# Shaping a minibinder against an archaeal tRNA methyltransferase

The starting design is a helical minibinder of 79 residues that sits against an archaeal tRNA (cytidine(56)-2'-O)-methyltransferase.

Target sequence: MGDIWVLRIGHRPERDKRVTTHVALTARALGAKGIYVDTADPVLEENIRSTVQRFGGDFTIKTGVAWDDVIGSFKGKIVHLTMYGQRADIAIPRIPTDEDILVIVGATKVPMCIYERADFNVSVGNQPHSEISAMAIFLYVYTGGKHLYEYREGGEIAVVPNERGKTVVENRR

Starting binder: SSEEEAAARAALGEDLDLSDPFEADIAAAYLVLAELFSAEFAEFLSEFMGEDWSAEEYAAELEEFARLMREIREWYRSQ

Computed backbone of the complex, before any changes:
């Protein structure tokens, strides 16, 4: 079973911090190992790392990395989420689950070469809408949802399933 | 759970067909986003992110995701 990585291209710290935060947290919730963000944003890095410390796991974030270097050095399949790609219900079953994948999510228009370098260009809908929703659907379908309720070690708190309320426990070390 | 199914139908359409694997996956993805955009999680993130995220702003973002997912669902069903 391979690892899932996300690459956020076109991040603008002044404009996209909220969206990129939720890209990272949604990716973590759905089983991604980590996220690369092309534009440096040390505040975003610290905020995501604090969330991981609080809720556990080993999700990682790196910002200020050249997307060309990330793609060029990645050992596995490149998956580009784009409204112009192949339908998700056709494309996702063809993506190997025994290799690492890098899921590319753009904040703005991405360079055309991304389409050519991607092993899979996948469309979750044909409208120019939220990349978070598209990524959530992609990751859930790709993984079968098996990471949603996975216990994450080392967290300061944990959420306990409760049909009729909210249950949070503290994990003392 | 039946509460989760009711929430998904309220957001995505009462004719949501959970016996169809793709529609079930769309519903499940919505529920993940609903948890990430909950008022409790919004308050938690405001403390750590230093941003003023109100419950109203989170509800608006979740409605935009629901609208997108309704469009994806309609696109899928039209085939």

Binder helix 2 lies across target T26, L30, A136, I137 and Y140. Helix 3 meets target R54 and F55, while helix 4 runs past target V124, H129, S130 and S133. All structures and binding effects here are predicted by computation; none has been measured in a laboratory.

Each candidate makes replacements in the binder, working from the current lead, the best design so far.

## 1. F65H

Problem: What happens when F65H puts histidine into helix 4?

Solution: The modelled interaction gets stronger, and this candidate becomes the current lead. Phenylalanine rests against target S130 and I132. Histidine keeps the latter contact and hydrogen-bonds to target S133, suggesting that a polar ring suits this serine-lined patch. Binder Y58 also gains a hydrogen bond to target H22.

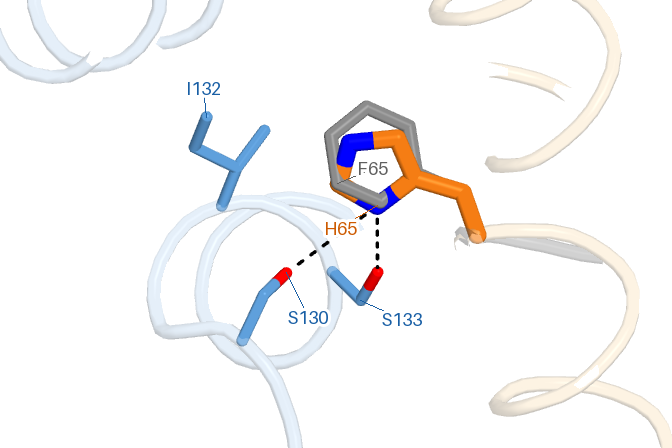
F65H beside target S130, I132 and S133, with the old side chain gray, the new one orange and target residues blue. Dashes in these pictures mark polar contacts in a single prediction; only those that persist from model to model count as bonds in the text.

## 2. F22R

Problem: How does F22R, in helix 2, fare?

Solution: It is computed to be unfavorable, so F22 stays. The ring lies against target A88 and D89, whereas arginine finds no lasting partner despite the nearby acid. The binder shifts and loses contacts elsewhere, so the ring probably helps seat it.

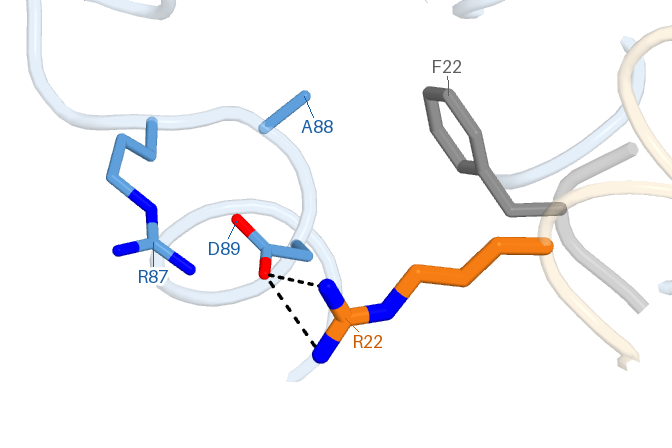
F22R near target R87, A88 and D89.

## 3. M69R

Problem: What follows from M69R in helix 4?

Solution: The candidate is far less likely to bind, by the model, and is dropped. Methionine nestles against target S133 and I137; with arginine, the binder cannot be placed reliably. Burying a charge beside isoleucine is a plausible cost.

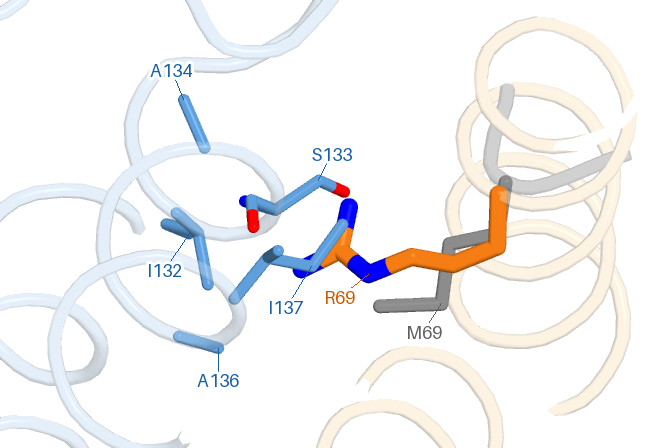
M69R laid onto the earlier design's pose, near target S133, A136 and I137.

## 4. E57A

Problem: Does E57A, in helix 4, change anything?

Solution: Predicted binding is about the same, and E57 stays. Its salt bridge with target R18 gives way to a glancing contact, so that charge pair appears to contribute little.

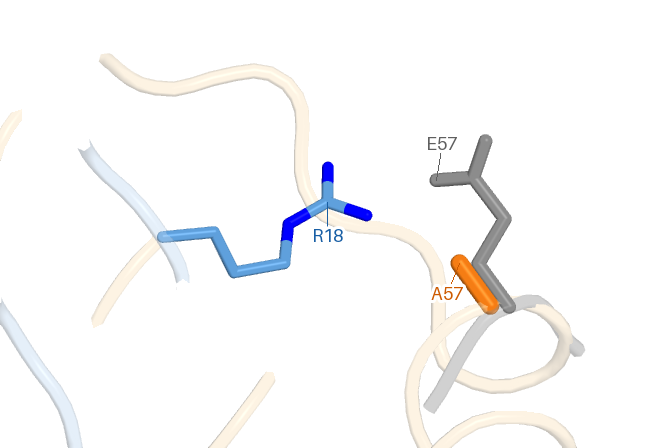
E57A beside target R18.

## 5. F48E

Problem: F48E trades a ring for an acid in helix 3. Which way does that go?

Solution: It is predicted to strengthen binding greatly and is carried forward. Phenylalanine covers target S50, T51 and R54. Glutamate still lies along that arginine and adds a salt bridge to it, a likely source of the gain. Binder F37, M49 and Y76 also pick up contacts.

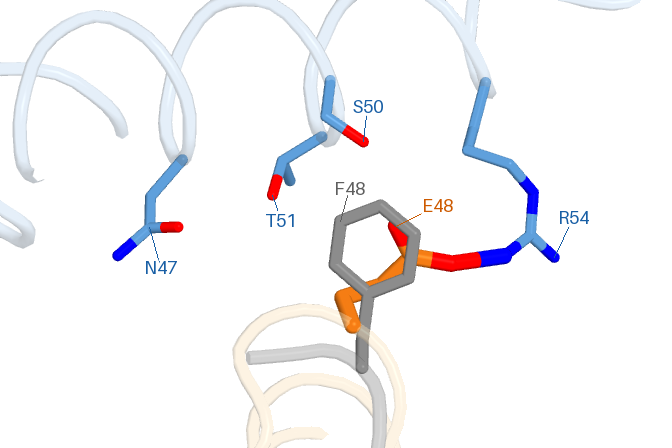
F48E with target S50, T51 and R54.

## 6. E51D

Problem: What does E51D do by shortening an acidic loop residue?

Solution: It is computed to be roughly neutral and is not kept. Glutamate forms a salt bridge with target K17, while aspartate holds no consistent contact. This pairing seems dispensable.

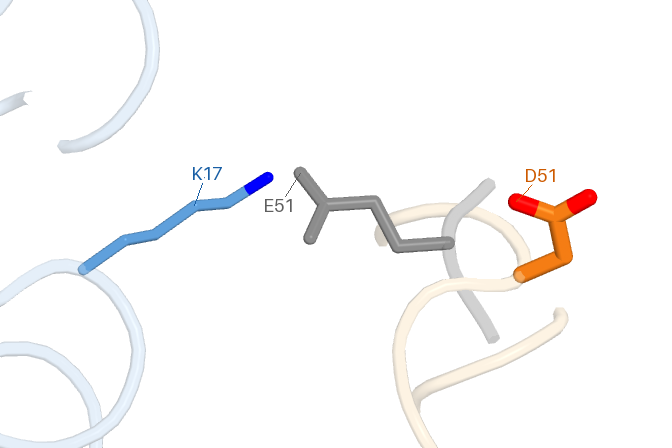
E51D near target K17.

## 7. A28G

Problem: A28G removes a methyl group from helix 2. What is the effect?

Solution: This candidate is more likely to bind, by the model, and becomes the current lead. Alanine presses on target Y140. Glycine only grazes that ring, but binder A29 and V32 now reach it. A closer fit may outweigh glycine's usual cost to a helix.

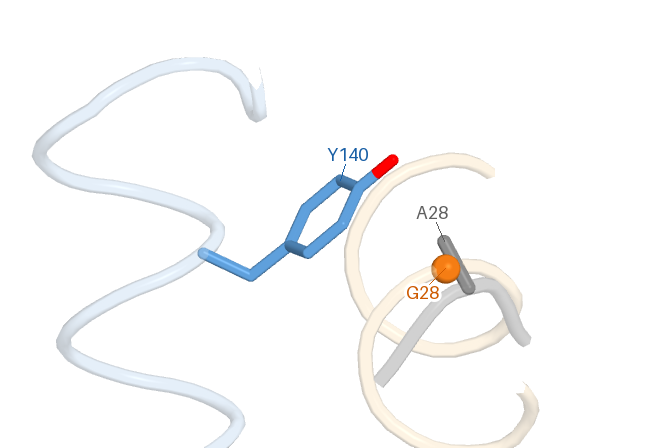
A28G beside target Y140.

## 8. E57W

Problem: How does helix 4 respond to E57W?

Solution: The modelled interaction gets weaker, so E57 remains. Tryptophan exchanges the salt bridge for packing against target R18 and H22, while binder I26 and M69 lose touch with target I137 and S133, respectively. Since alanine is tolerated here, added bulk is a likelier cause than lost charge.

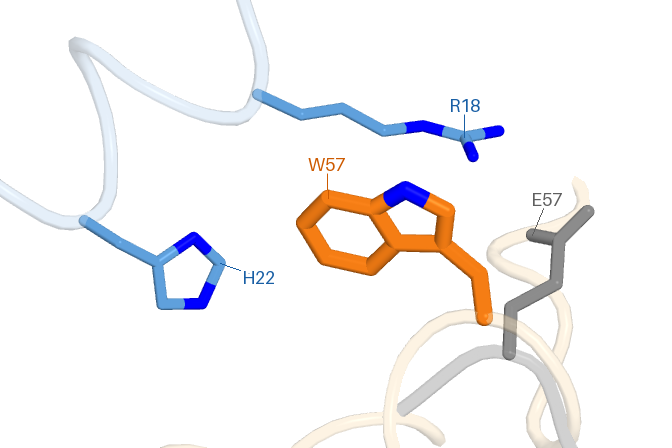
E57W with target R18 and H22.

## 9. L45G

Problem: What comes of L45G in helix 3?

Solution: It is computed to be strongly unfavorable and is set aside. Leucine meets target L25, which glycine cannot reach, and binder M49 and E51 also lose contacts. Lost hydrophobic packing and a more flexible helix could both contribute.

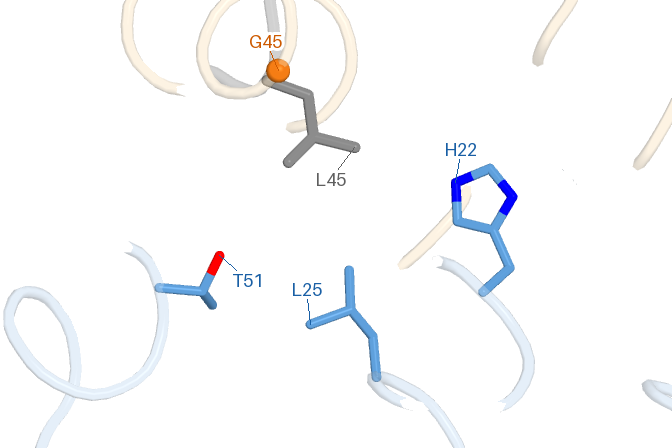
L45G near target H22, L25 and T51.

## 10. G28L

Problem: What if G28L places leucine in helix 2?

Solution: It is predicted to weaken binding sharply, and G28 stays. Glycine skims target Y140, but the leucine candidate has no dependable docked arrangement. Crowding in this design is possible, though there are no contacts to confirm it.

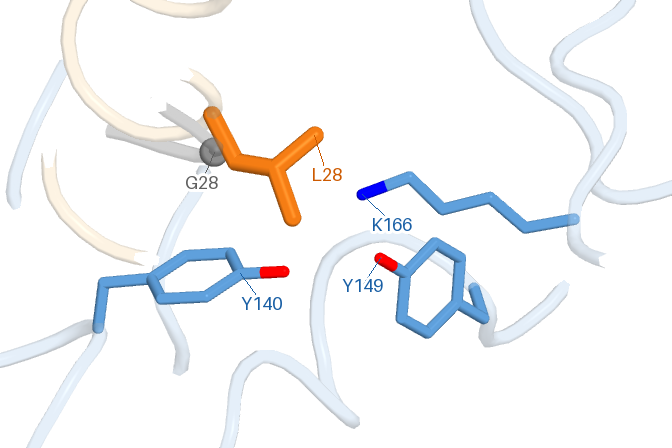
G28L with target Y140, Y149 and K166.

## 11. L45S

Problem: Where does L45S, with its small polar side chain, leave the design?

Solution: The modelled interaction gets much weaker, so L45 is retained. Serine loses the contact with target L25, and binder F44 parts from target T51. Together, the serine and glycine results point to a need for hydrophobic bulk here.

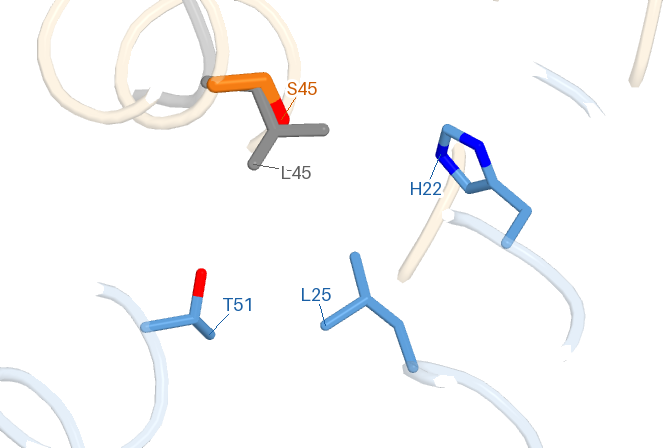
L45S near target H22, L25 and T51.

## 12. W75A

Problem: W75A removes a large ring from helix 4. What happens?

Solution: Predicted binding hardly changes, and the current lead stands. Tryptophan spreads over target R87, G125 and N126, while alanine merely brushes the last. The contacts do not explain why this costs so little.

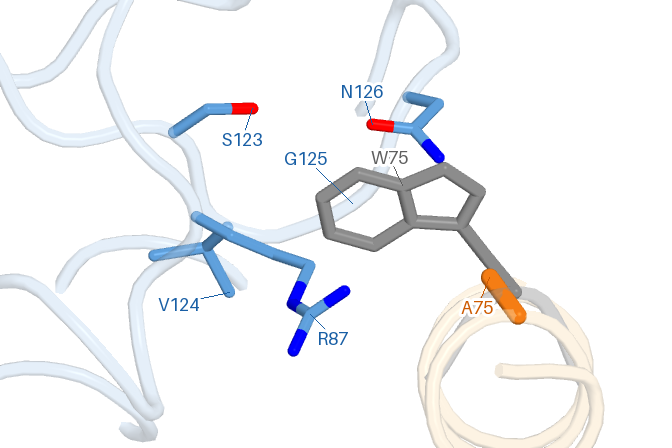
W75A with target R87, G125 and N126.

## 13. G28S

Problem: How does G28S, in helix 2, compare with the current lead?

Solution: It is much less likely to bind, by the model, and is discarded. Serine engages target Y140 more fully than glycine does, but binder A29 and V32 lose that ring. Those neighbouring contacts may matter more in this design, and a partly buried hydroxyl could add a cost.

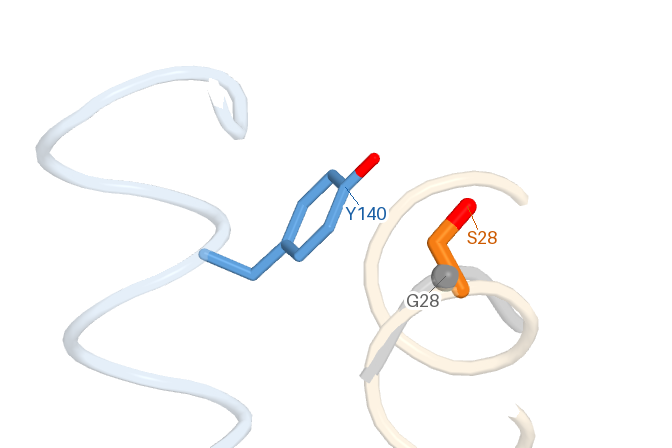
G28S beside target Y140.

## 14. D25F, L45E, M49Q and W75E

Problem: What do D25F, L45E, M49Q and W75E do together across helices 2, 3 and 4?

Solution: The set is computed to be highly unfavorable, and none is kept. Beforehand, binder D25 touches target Y140 and V141, binder L45 meets target L25, binder M49 meets target T21 and N47, and binder W75 covers target R87, G125 and N126. Afterwards, no trustworthy placement emerges. L45E is a suspect, given the earlier results there, but no replacement is isolated.

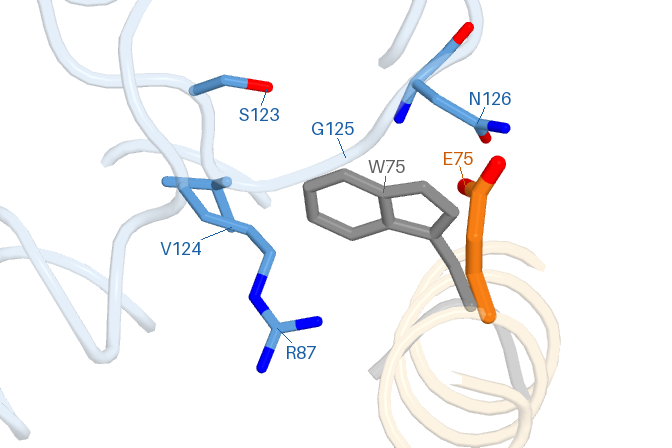
W75E laid onto the earlier design's pose, near target R87, G125 and N126.

## 15. D25A, E35L, Y58F and L68E

Problem: What about D25A and E35L in helix 2, combined with Y58F and L68E in helix 4?

Solution: They are predicted to strengthen binding, and all four are carried forward. Binder E68 keeps leucine's packing against target H129 and S130, adding hydrogen bonds to target S133 and to both the backbone and side chain of target S130. Such donors suit a carboxylate.

Binder A25 retains contact with target Y140 and V141 without a charge. Binder L35 grazes target I157, where glutamate has no stable partner. Binder F58 stays against target H22 but gives up tyrosine's hydrogen bond. Meanwhile, binder A29 and V32 leave target Y140. The new hydrogen bonds may help, but the credit belongs to the set.

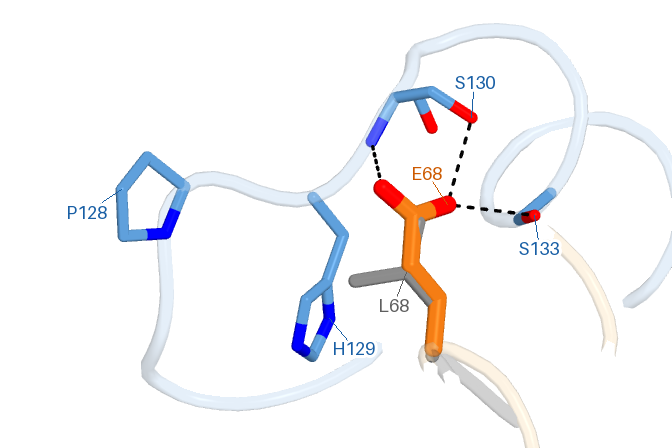
L68E with target H129, S130 and S133.

## 16. G28M

Problem: What does G28M do in helix 2 now?

Solution: The modelled interaction holds about level, and G28 stays. Methionine rests on target Y140, which glycine scarcely reaches. Its flexibility may explain the contrast with leucine and serine. So may the changed surroundings, since binder A29 and V32 no longer have contacts with that ring to lose.

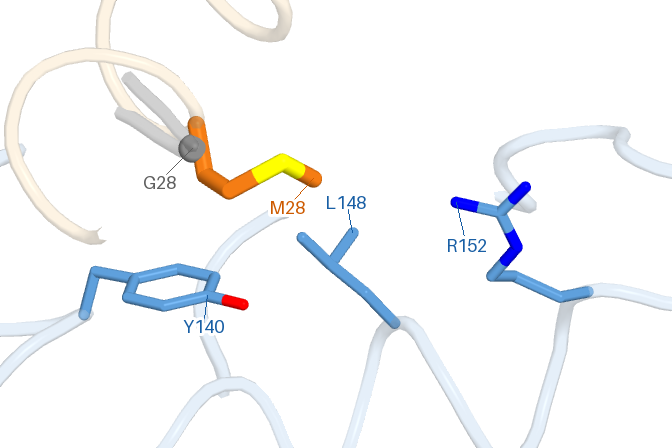
G28M with target Y140, L148 and R152.

## 17. W75A

Problem: How does W75A fare in helix 4 of the current lead?

Solution: It is again computed to be about neutral and is not kept. Packing against target R87, G125 and N126 shrinks to a light touch on the asparagine. Binder I72 gains contact with target G125, perhaps compensating in part.

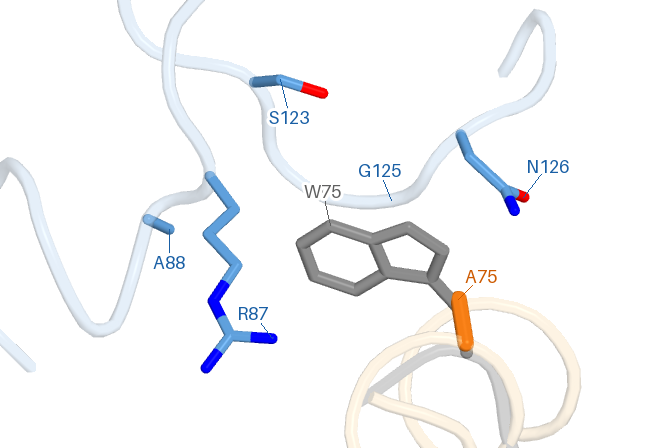
W75A near target R87, G125 and N126.

## The resulting design

Candidate 15 is the best overall and is far more likely to bind than the start, by the model. It carries D25A, A28G, E35L, F48E, Y58F, F65H and L68E, and its interface is predicted with confidence.

Final binder: SSEEEAAARAALGEDLDLSDPFEAAIAGAYLVLALLFSAEFAEFLSEEMGEDWSAEEFAAELEEHAREMREIREWYRSQ

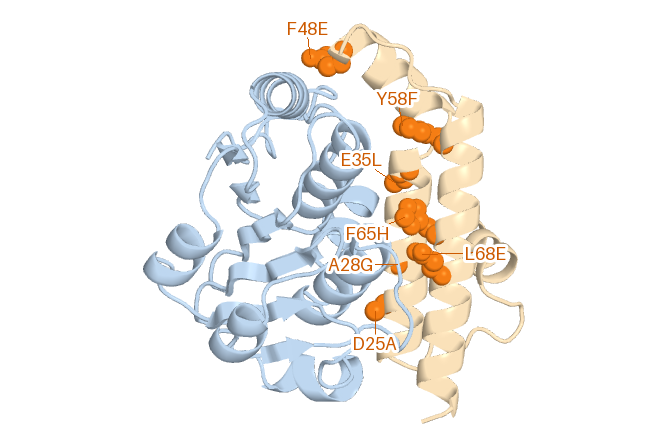
The whole final complex, with the target pale blue, the binder pale orange and side chains that differ from the start as orange spheres.

## What this target wants

The predictions favor hydrophobic anchors: binder F22 against target A88 and D89, binder L45 against target L25, and binder M69 against target I137. They also favor matched polar groups, above all binder E48 opposite target R54, along with binder H65 beside target S133. Binder E68 fits the same serine patch, though its support comes only from a combined change.

At binder position 28, facing target Y140, they favor glycine. Methionine is tolerated in the final design, while leucine and serine are strongly disfavored in an earlier one. Binder E51, E57 and W75 can each be trimmed with little predicted effect. The replacements to avoid are arginine at binder positions 22 and 69, glycine or serine at 45, and tryptophan at 57.